# A helical minibinder against a SAV-6107-like HEPN domain

The binder covered a helical surface of the SAV-6107-like HEPN domain-containing protein from Gemmatimonadota. There, leucine, valine and isoleucine side chains lay between a run of acidic residues and a more mixed polar edge.

Target sequence: MPSKSAPRPPAPSDHPVRDAADALCRAAQESSHQHDRLARVLKHGLDDLELEGVAEVVDLCDGILVKATARYEMVAADGRARDEAWWRAANALWMAAREYCRRHAQSDAVATRLKKHGTKELSEISVEYELELSARMALRQALAGYLAIRPEAA

Starting binder: MSELKYELSALLSEVLKMPLDEANKEKLREVLKGIKIMRNNPLSDEEKEKIVEKQLKIVEEIIREAN

Predicted complex (target, then binder):
């Protein structure tokens, strides 16, 4: 009958790689949702406060996605070569998220440079936005693939 | 820090769907200004956390007043 009176810490995760993949999935879902919302608000063009607010929410969500992507990379380092369907879907999601985050950072860097120095090279920013869009579409595909394997991550 | 940012993002997303009177719109403008200050300035993690906590309280107030 030992009395366990010591403070009980929160239970450690039984599956830290799965938890990291699920967090990455949720971050990718929210980023995708808020980018869709931003596209709708841009189409309307009638409320500057809503546009500014949704743009800030997108930035917050993409920042969270960056951190979730880095977290998965750190936690899953030893498991990435496994051949199980779940591991393949999680790694595909991570790879797509990493590429999107990289392209988004590059687009931001180019846009910042053009804002400071004026723009004579619209083709530069157009190319970076096209690459970022392609990466975001690939991320949506990988997200759908992960949710097909693990719908409870939603 | 990232837990507070998750919460701020979620509540801000909710506020943006709500009809707001002019007083709450002005509070929302101040929240967005605070987020921009955090993004655009070299601040310590402690300073950023303080800003996030302040903005979260304002967003919570907007939700209470609009409901």
């Amino acid at each position: 009958m030992p009395s366990k009176s010591a403070p009980r810490p929160p239970a450690p995760s039984d599956h830290p790689v799965r938890d990291a993949a699920d967090a990455l999935c949720r971050a990718a879902q929210e980023s995708s949702h808020q980018h869709d919302r931003l596209a709708r608000v841009l189409k309307h063009g009638l409320d500057d406060l809503e546009l500014e607010g949704v743009a800030e929410v997108v930035d917050l969500c993409d920042g969270i996605l960056v951190k979730a992507t880095a977290r998965y990379e750190m936690v899953a380092a030893d498991g990435r070569a496994r051949d199980e369907a779940w591991w393949r879907a999680a790694n595909a999601l991570w790879m797509a998220a990493r590429e999107y985050c990289r392209r988004h950072a590059q687009s931001d860097a180019v846009a910042t440079r053009l804002k400071k120095h004026g723009t004579k090279e619209l083709s530069e920013i157009s190319v970076e936005y096209e690459l970022e869009l392609s990466a975001r579409m690939a991320l949506r595909q990988a997200l759908a693939g992960y949710l097909a394997i693990r719908p409870e991550a939603a | 820090m990232s837990e507070l940012k998750y919460e701020l993002s979620a509540l801000l997303s909710e506020v943006l769907k709500m009809p707001l009177d002019e007083a709450n719109k002005e509070k929302l403008r101040e929240v967005l200004k605070g987020i921009k200050i955090m993004r655009n300035n070299p601040l310590s993690d402690e300073e950023k956390e303080k800003i996030v906590e302040k903005q979260l309280k304002i967003v919570e107030e907007i939700i209470r007043e609009a409901n």

The 67-residue binder met this surface with its first two helices. All structures were computed, and every verdict on binding was a prediction from the modeled interface, with nothing measured. Each variant was built on, and compared with, the parent sequence, meaning the best design up to that point. Swaps always refer to binder residues.

## E49K

The binder's E49, in helix 3, had no lasting contact with the target. Swapping it for lysine was predicted to improve binding, and the variant became the parent sequence. K49 made no steady contact either. Elsewhere, binder E3 gained a salt bridge to target R26 and K5 settled against target L60 and I64, while S9 and R29 lost their packing. The benefit was presumably indirect, perhaps through overall charge.

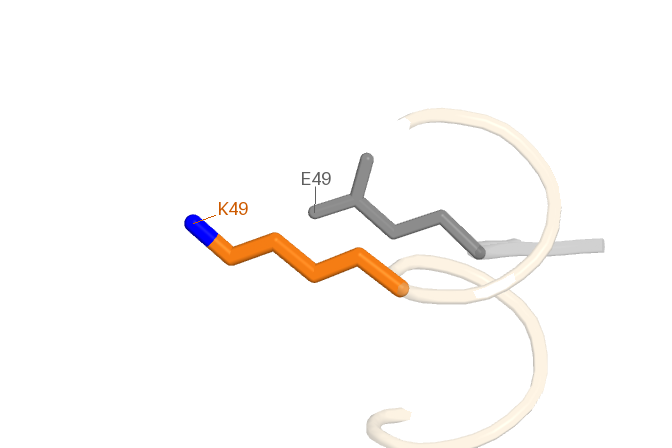
E49K, with no target residue near enough to draw; close-ups show old side chains in gray, new ones in orange and target residues in blue. Dashes in these pictures mark polar contacts in a single prediction; the discussion ignores those that don't recur across predictions.

## L4Y and R39K

Binder L4 had no steady partner, whereas R39 in helix 2 formed salt bridges with target E56 and D59 and lay against D59. Together the swaps were predicted to impair binding. Y4 found no partner, and K39 kept the bridges without the packing. Binder E3 and Y6 also lost touch with target R26. Arginine's broad, flat tip may have fitted better, but either swap could have been responsible.

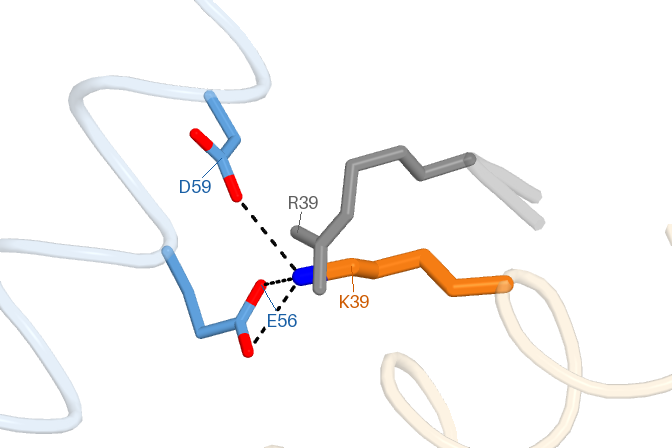
R39K beside target E56 and D59.

## R39T

Threonine alone replaced the arginine that bridged target E56 and D59. Predicted binding was greatly impaired. The binder adopted a different pose, with T39 against target Y129 and E130. Short and uncharged, threonine probably could not hold the acidic pair that had helped locate helix 2.

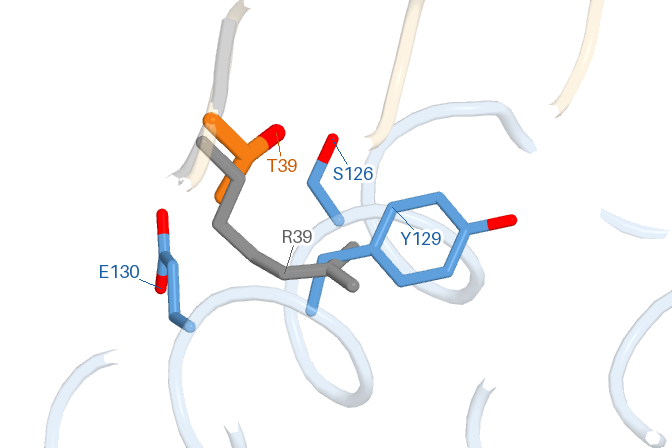
R39T with target S126, Y129 and E130, the parent overlaid on the variant's pose.

## K5E and Y6P

In helix 1, binder K5 rested on target L60 and I64. Y6 lay against target R26, E30 and I64 and hydrogen-bonded to the backbone of A27. The pair of swaps was predicted to impair binding severely, leaving no reliable placement for the binder. Proline removed the ring and could have distorted the helix; the charge reversal's share was unknown.

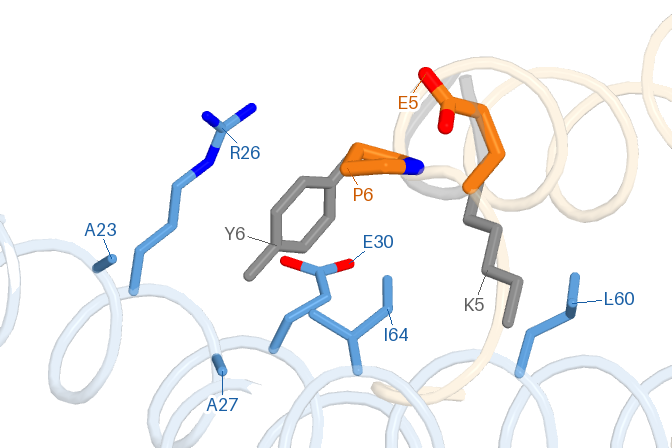
Y6P and K5E overlaid on the parent's pose, with target A23, R26, A27, E30, L60 and I64.

## S2T and S9A

Binder S2 only grazed target I64, and S9 sat at the margins of target Q34, V57, L60 and C61. This variant was predicted to improve binding and was carried forward. T2 now rested on I64, while A9 stayed lightly in touch with V57, L60 and C61. Binder K5 left target L60, and D45 lost a salt bridge to target K67. Threonine's added methyl and helix-favoring alanine plausibly suited these nonpolar neighbors, though neither was tested alone.

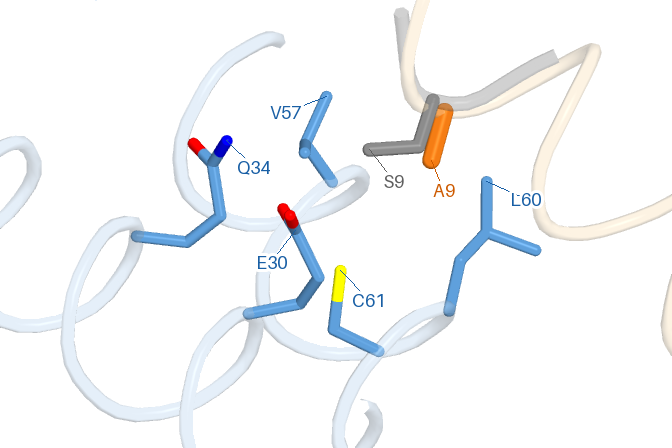
S9A among target E30, Q34, V57, L60 and C61.

## E3L

Leucine replaced binder E3, the salt-bridge partner of target R26. The swap was predicted to impair binding sharply. L3 made no persistent contact, binder T2 and K5 came away from target I64, and Y6 left R26. The charge pair appeared to have steadied the whole start of helix 1.

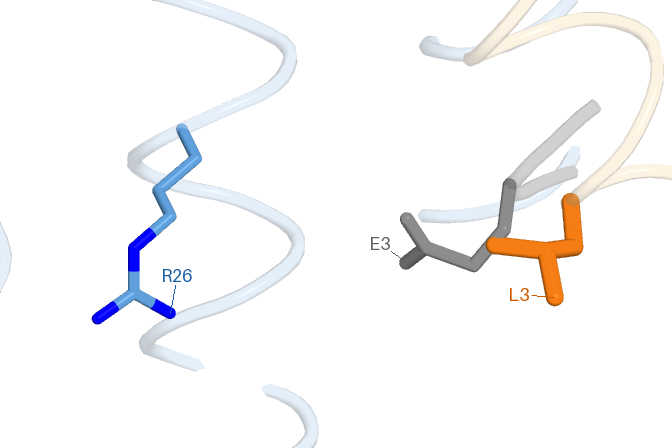
E3L beside target R26.

## Y6D and A9Y

Binder Y6 spanned target R26, A27, E30 and I64, while A9 brushed V57, L60 and C61. A large impairment of binding was predicted, and the complex could not be modeled with confidence. Aspartate might have been repelled by target E30, and tyrosine might have crowded the space around position 9; the two effects could not be separated.

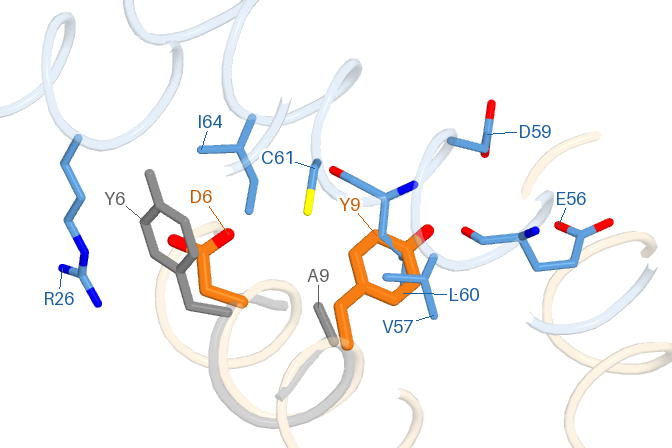
Y6D and A9Y overlaid on the parent's pose, with target R26, E56, V57, D59, L60, C61 and I64.

## K5F and L32E

Binder K5 leaned on target I64, and L32 in helix 2 covered target E52, G53 and E56. These swaps were predicted to impair binding heavily, and no dependable pose emerged. A glutamate placed between two target glutamates was a likely cause, although the phenylalanine could have contributed.

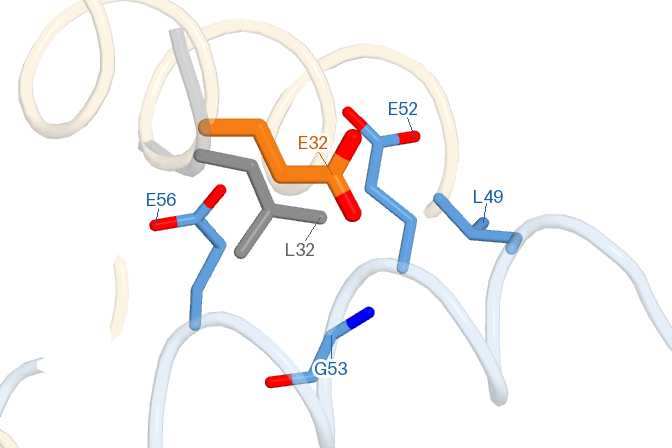
L32E overlaid on the parent's pose, with target L49, E52, G53 and E56.

## N40D and D45E

Neither binder N40, in helix 2, nor D45, in helix 3, held a steady contact in the parent sequence. Changing both was predicted to improve binding, so this variant took over as parent. D40 remained unpaired, but E45 formed a salt bridge with target K67. Binder K5 regained target L60, while T2 left I64 and I35 left L60. Glutamate's longer reach offered a plausible explanation, without excluding a role for N40D.

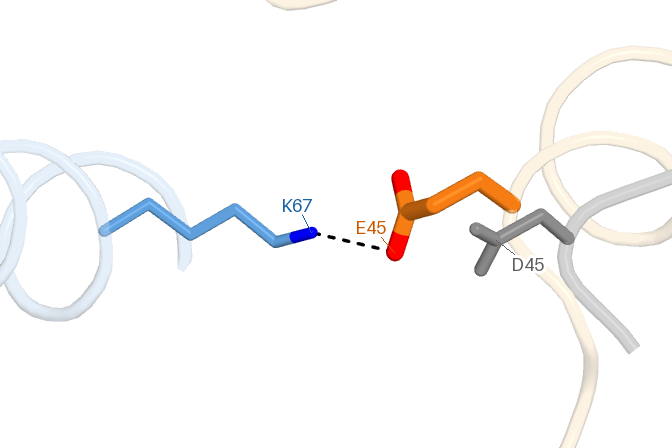
D45E beside target K67.

## K25R and L32M

In helix 2, binder K25 lay on target L49, and L32 on E52, G53 and E56. Predicted binding was essentially unchanged, and the parent sequence stayed. R25 kept L49 and added a salt bridge to target D47; M32 kept leucine's partners and also reached L49. Losses involving binder K5, R29 and K36 may have offset these gains.

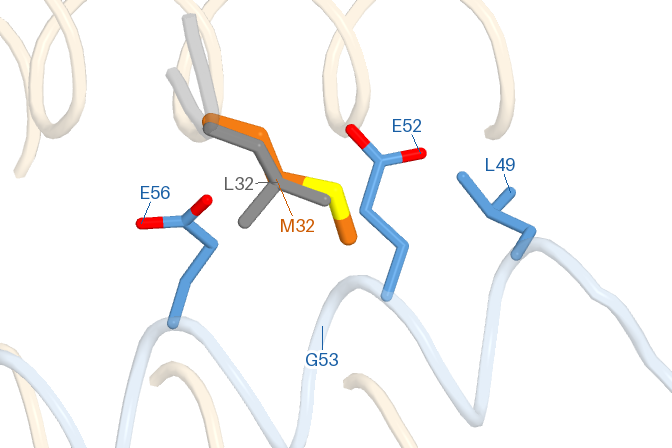
L32M with target L49, E52, G53 and E56.

## Y6F

This swap removed only the hydroxyl from binder Y6, which touched target R26, E30 and I64 and hydrogen-bonded to the A27 backbone. It was predicted to impair binding. F6 kept the ring contacts and lay against A27, but the hydrogen bond was gone, suggesting that the hydroxyl mattered in its own right.

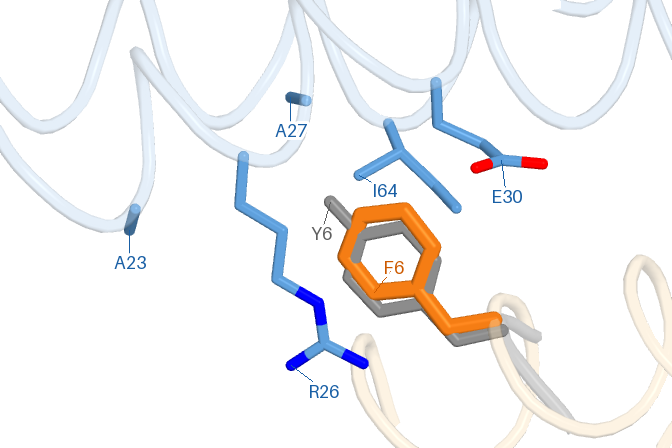
Y6F among target A23, R26, A27, E30 and I64.

## L8V and K25F

Binder L8 in helix 1 met target L60, and K25 met target L49. Binding was predicted to be strongly impaired, with no trustworthy arrangement of the two chains. Valine was shorter and less suited to a helix, and phenylalanine removed a positive charge near acidic target residues. Either could have been the cause.

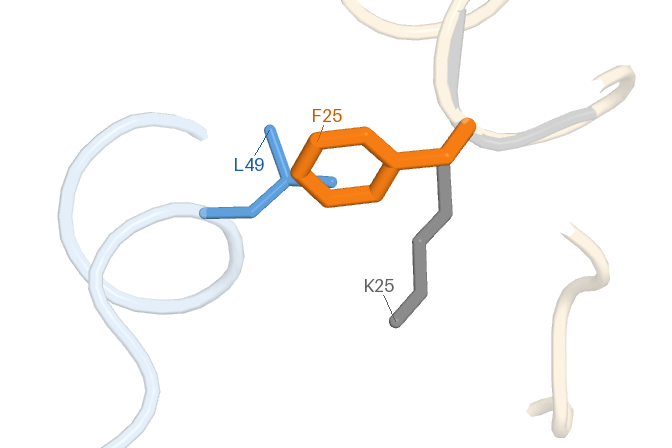
K25F overlaid on the parent's pose, with target L49.

## Y6P

Proline now replaced binder Y6 with no accompanying swap, at its site among target R26, A27, E30 and I64. The prediction was severely impaired binding, without a credible pose. Proline was thus enough to account for the earlier K5E and Y6P result, probably because it supplied neither aromatic ring nor hydroxyl and strained the helix.

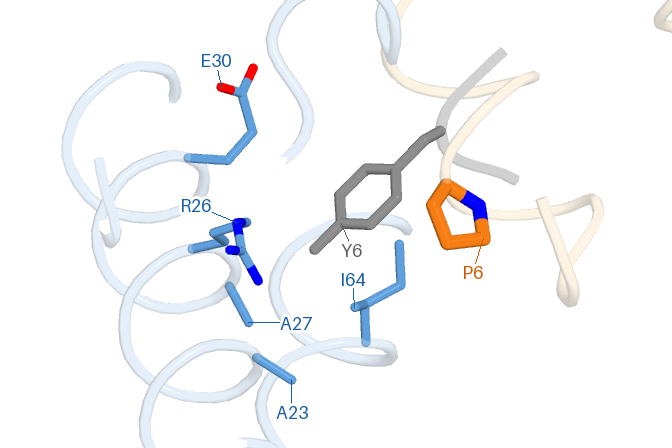
Y6P with target A23, R26, A27, E30 and I64.

## T2P

Binder T2 had only a glancing contact with target I64. Proline here was predicted to impair binding greatly. P2 had no steady partner, binder E3 and Y6 lost target R26, and K5 lost L60, although A9 moved onto it. The rigid residue may have reshaped the start of helix 1, displacing more important neighbors.

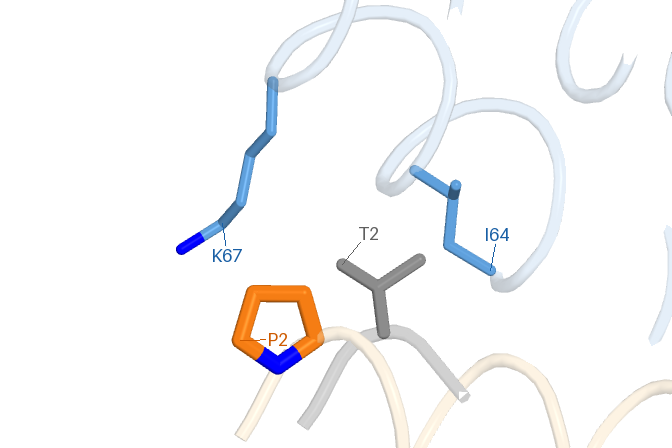
T2P near target I64 and K67.

## L32H

Histidine replaced binder L32, which sat over target E52, G53 and E56. This single swap was predicted to impair binding drastically, and the binder's placement became uncertain. Since methionine had been accommodated and the glutamate variant had not, the spot over glycine seemed to need a nonpolar, aliphatic side chain.

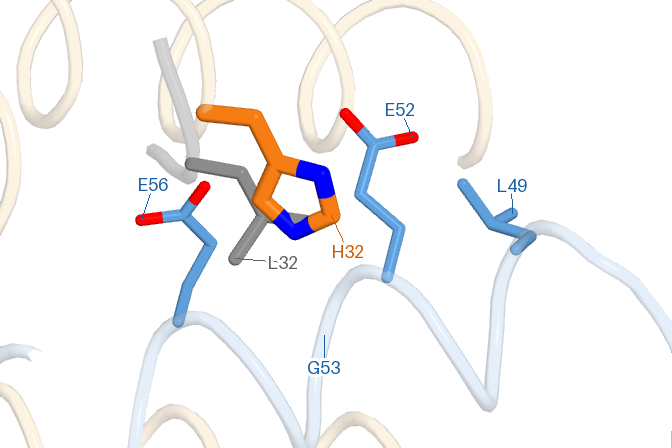
L32H with target L49, E52, G53 and E56.

## K25H

Binder K25, lying against target L49, became histidine. Impaired binding was predicted. H25 still touched L49, so the contacts did not explain the loss. A long, positively charged side chain may have been preferable near target D47, consistent with the arginine and phenylalanine variants.

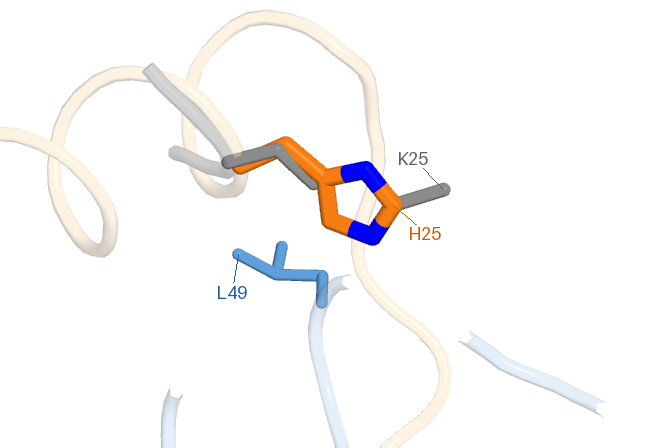
K25H beside target L49.

## The resulting design

The best design was the N40D and D45E variant, which also carried E49K, S2T and S9A. It was predicted to bind far better than the starting binder, with a confidently modeled interface.

Final binder: MTELKYELAALLSEVLKMPLDEANKEKLREVLKGIKIMRDNPLSEEEKKKIVEKQLKIVEEIIREAN

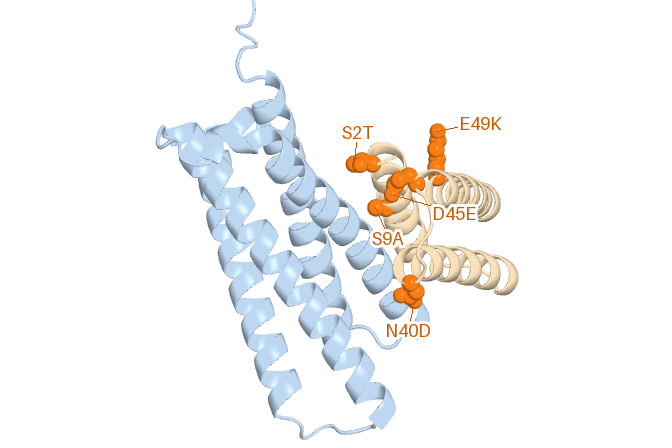
The final complex, with the target in pale blue, the binder in pale orange and side chains that differ from the start as orange spheres.

## What this surface asked of a binder

In helix 1, the predictions favored glutamate at position 3 for target R26, and tyrosine at 6, with its ring against R26, E30 and I64 and its hydroxyl at the A27 backbone. Small A9 sat beside binder K5, L8, L12 and L16, which covered target G53, V54, V57, L60 and I64. Of those four, positions 12 and 16 were never varied.

In helix 2, they favored lysine or perhaps arginine at 25 over target L49, leucine or perhaps methionine at 32 over G53, and arginine at 39 for E56 and D59. Binder K36, also never varied, paired with target E52. From helix 3, glutamate at 45 reached target K67, and lysine was preferred at 49 despite making no steady contact.

The predictions argued against proline at 2 or 6, removing the charge at 3 or the hydroxyl at 6, histidine at 25, polar side chains at 32, and a short neutral residue at 39.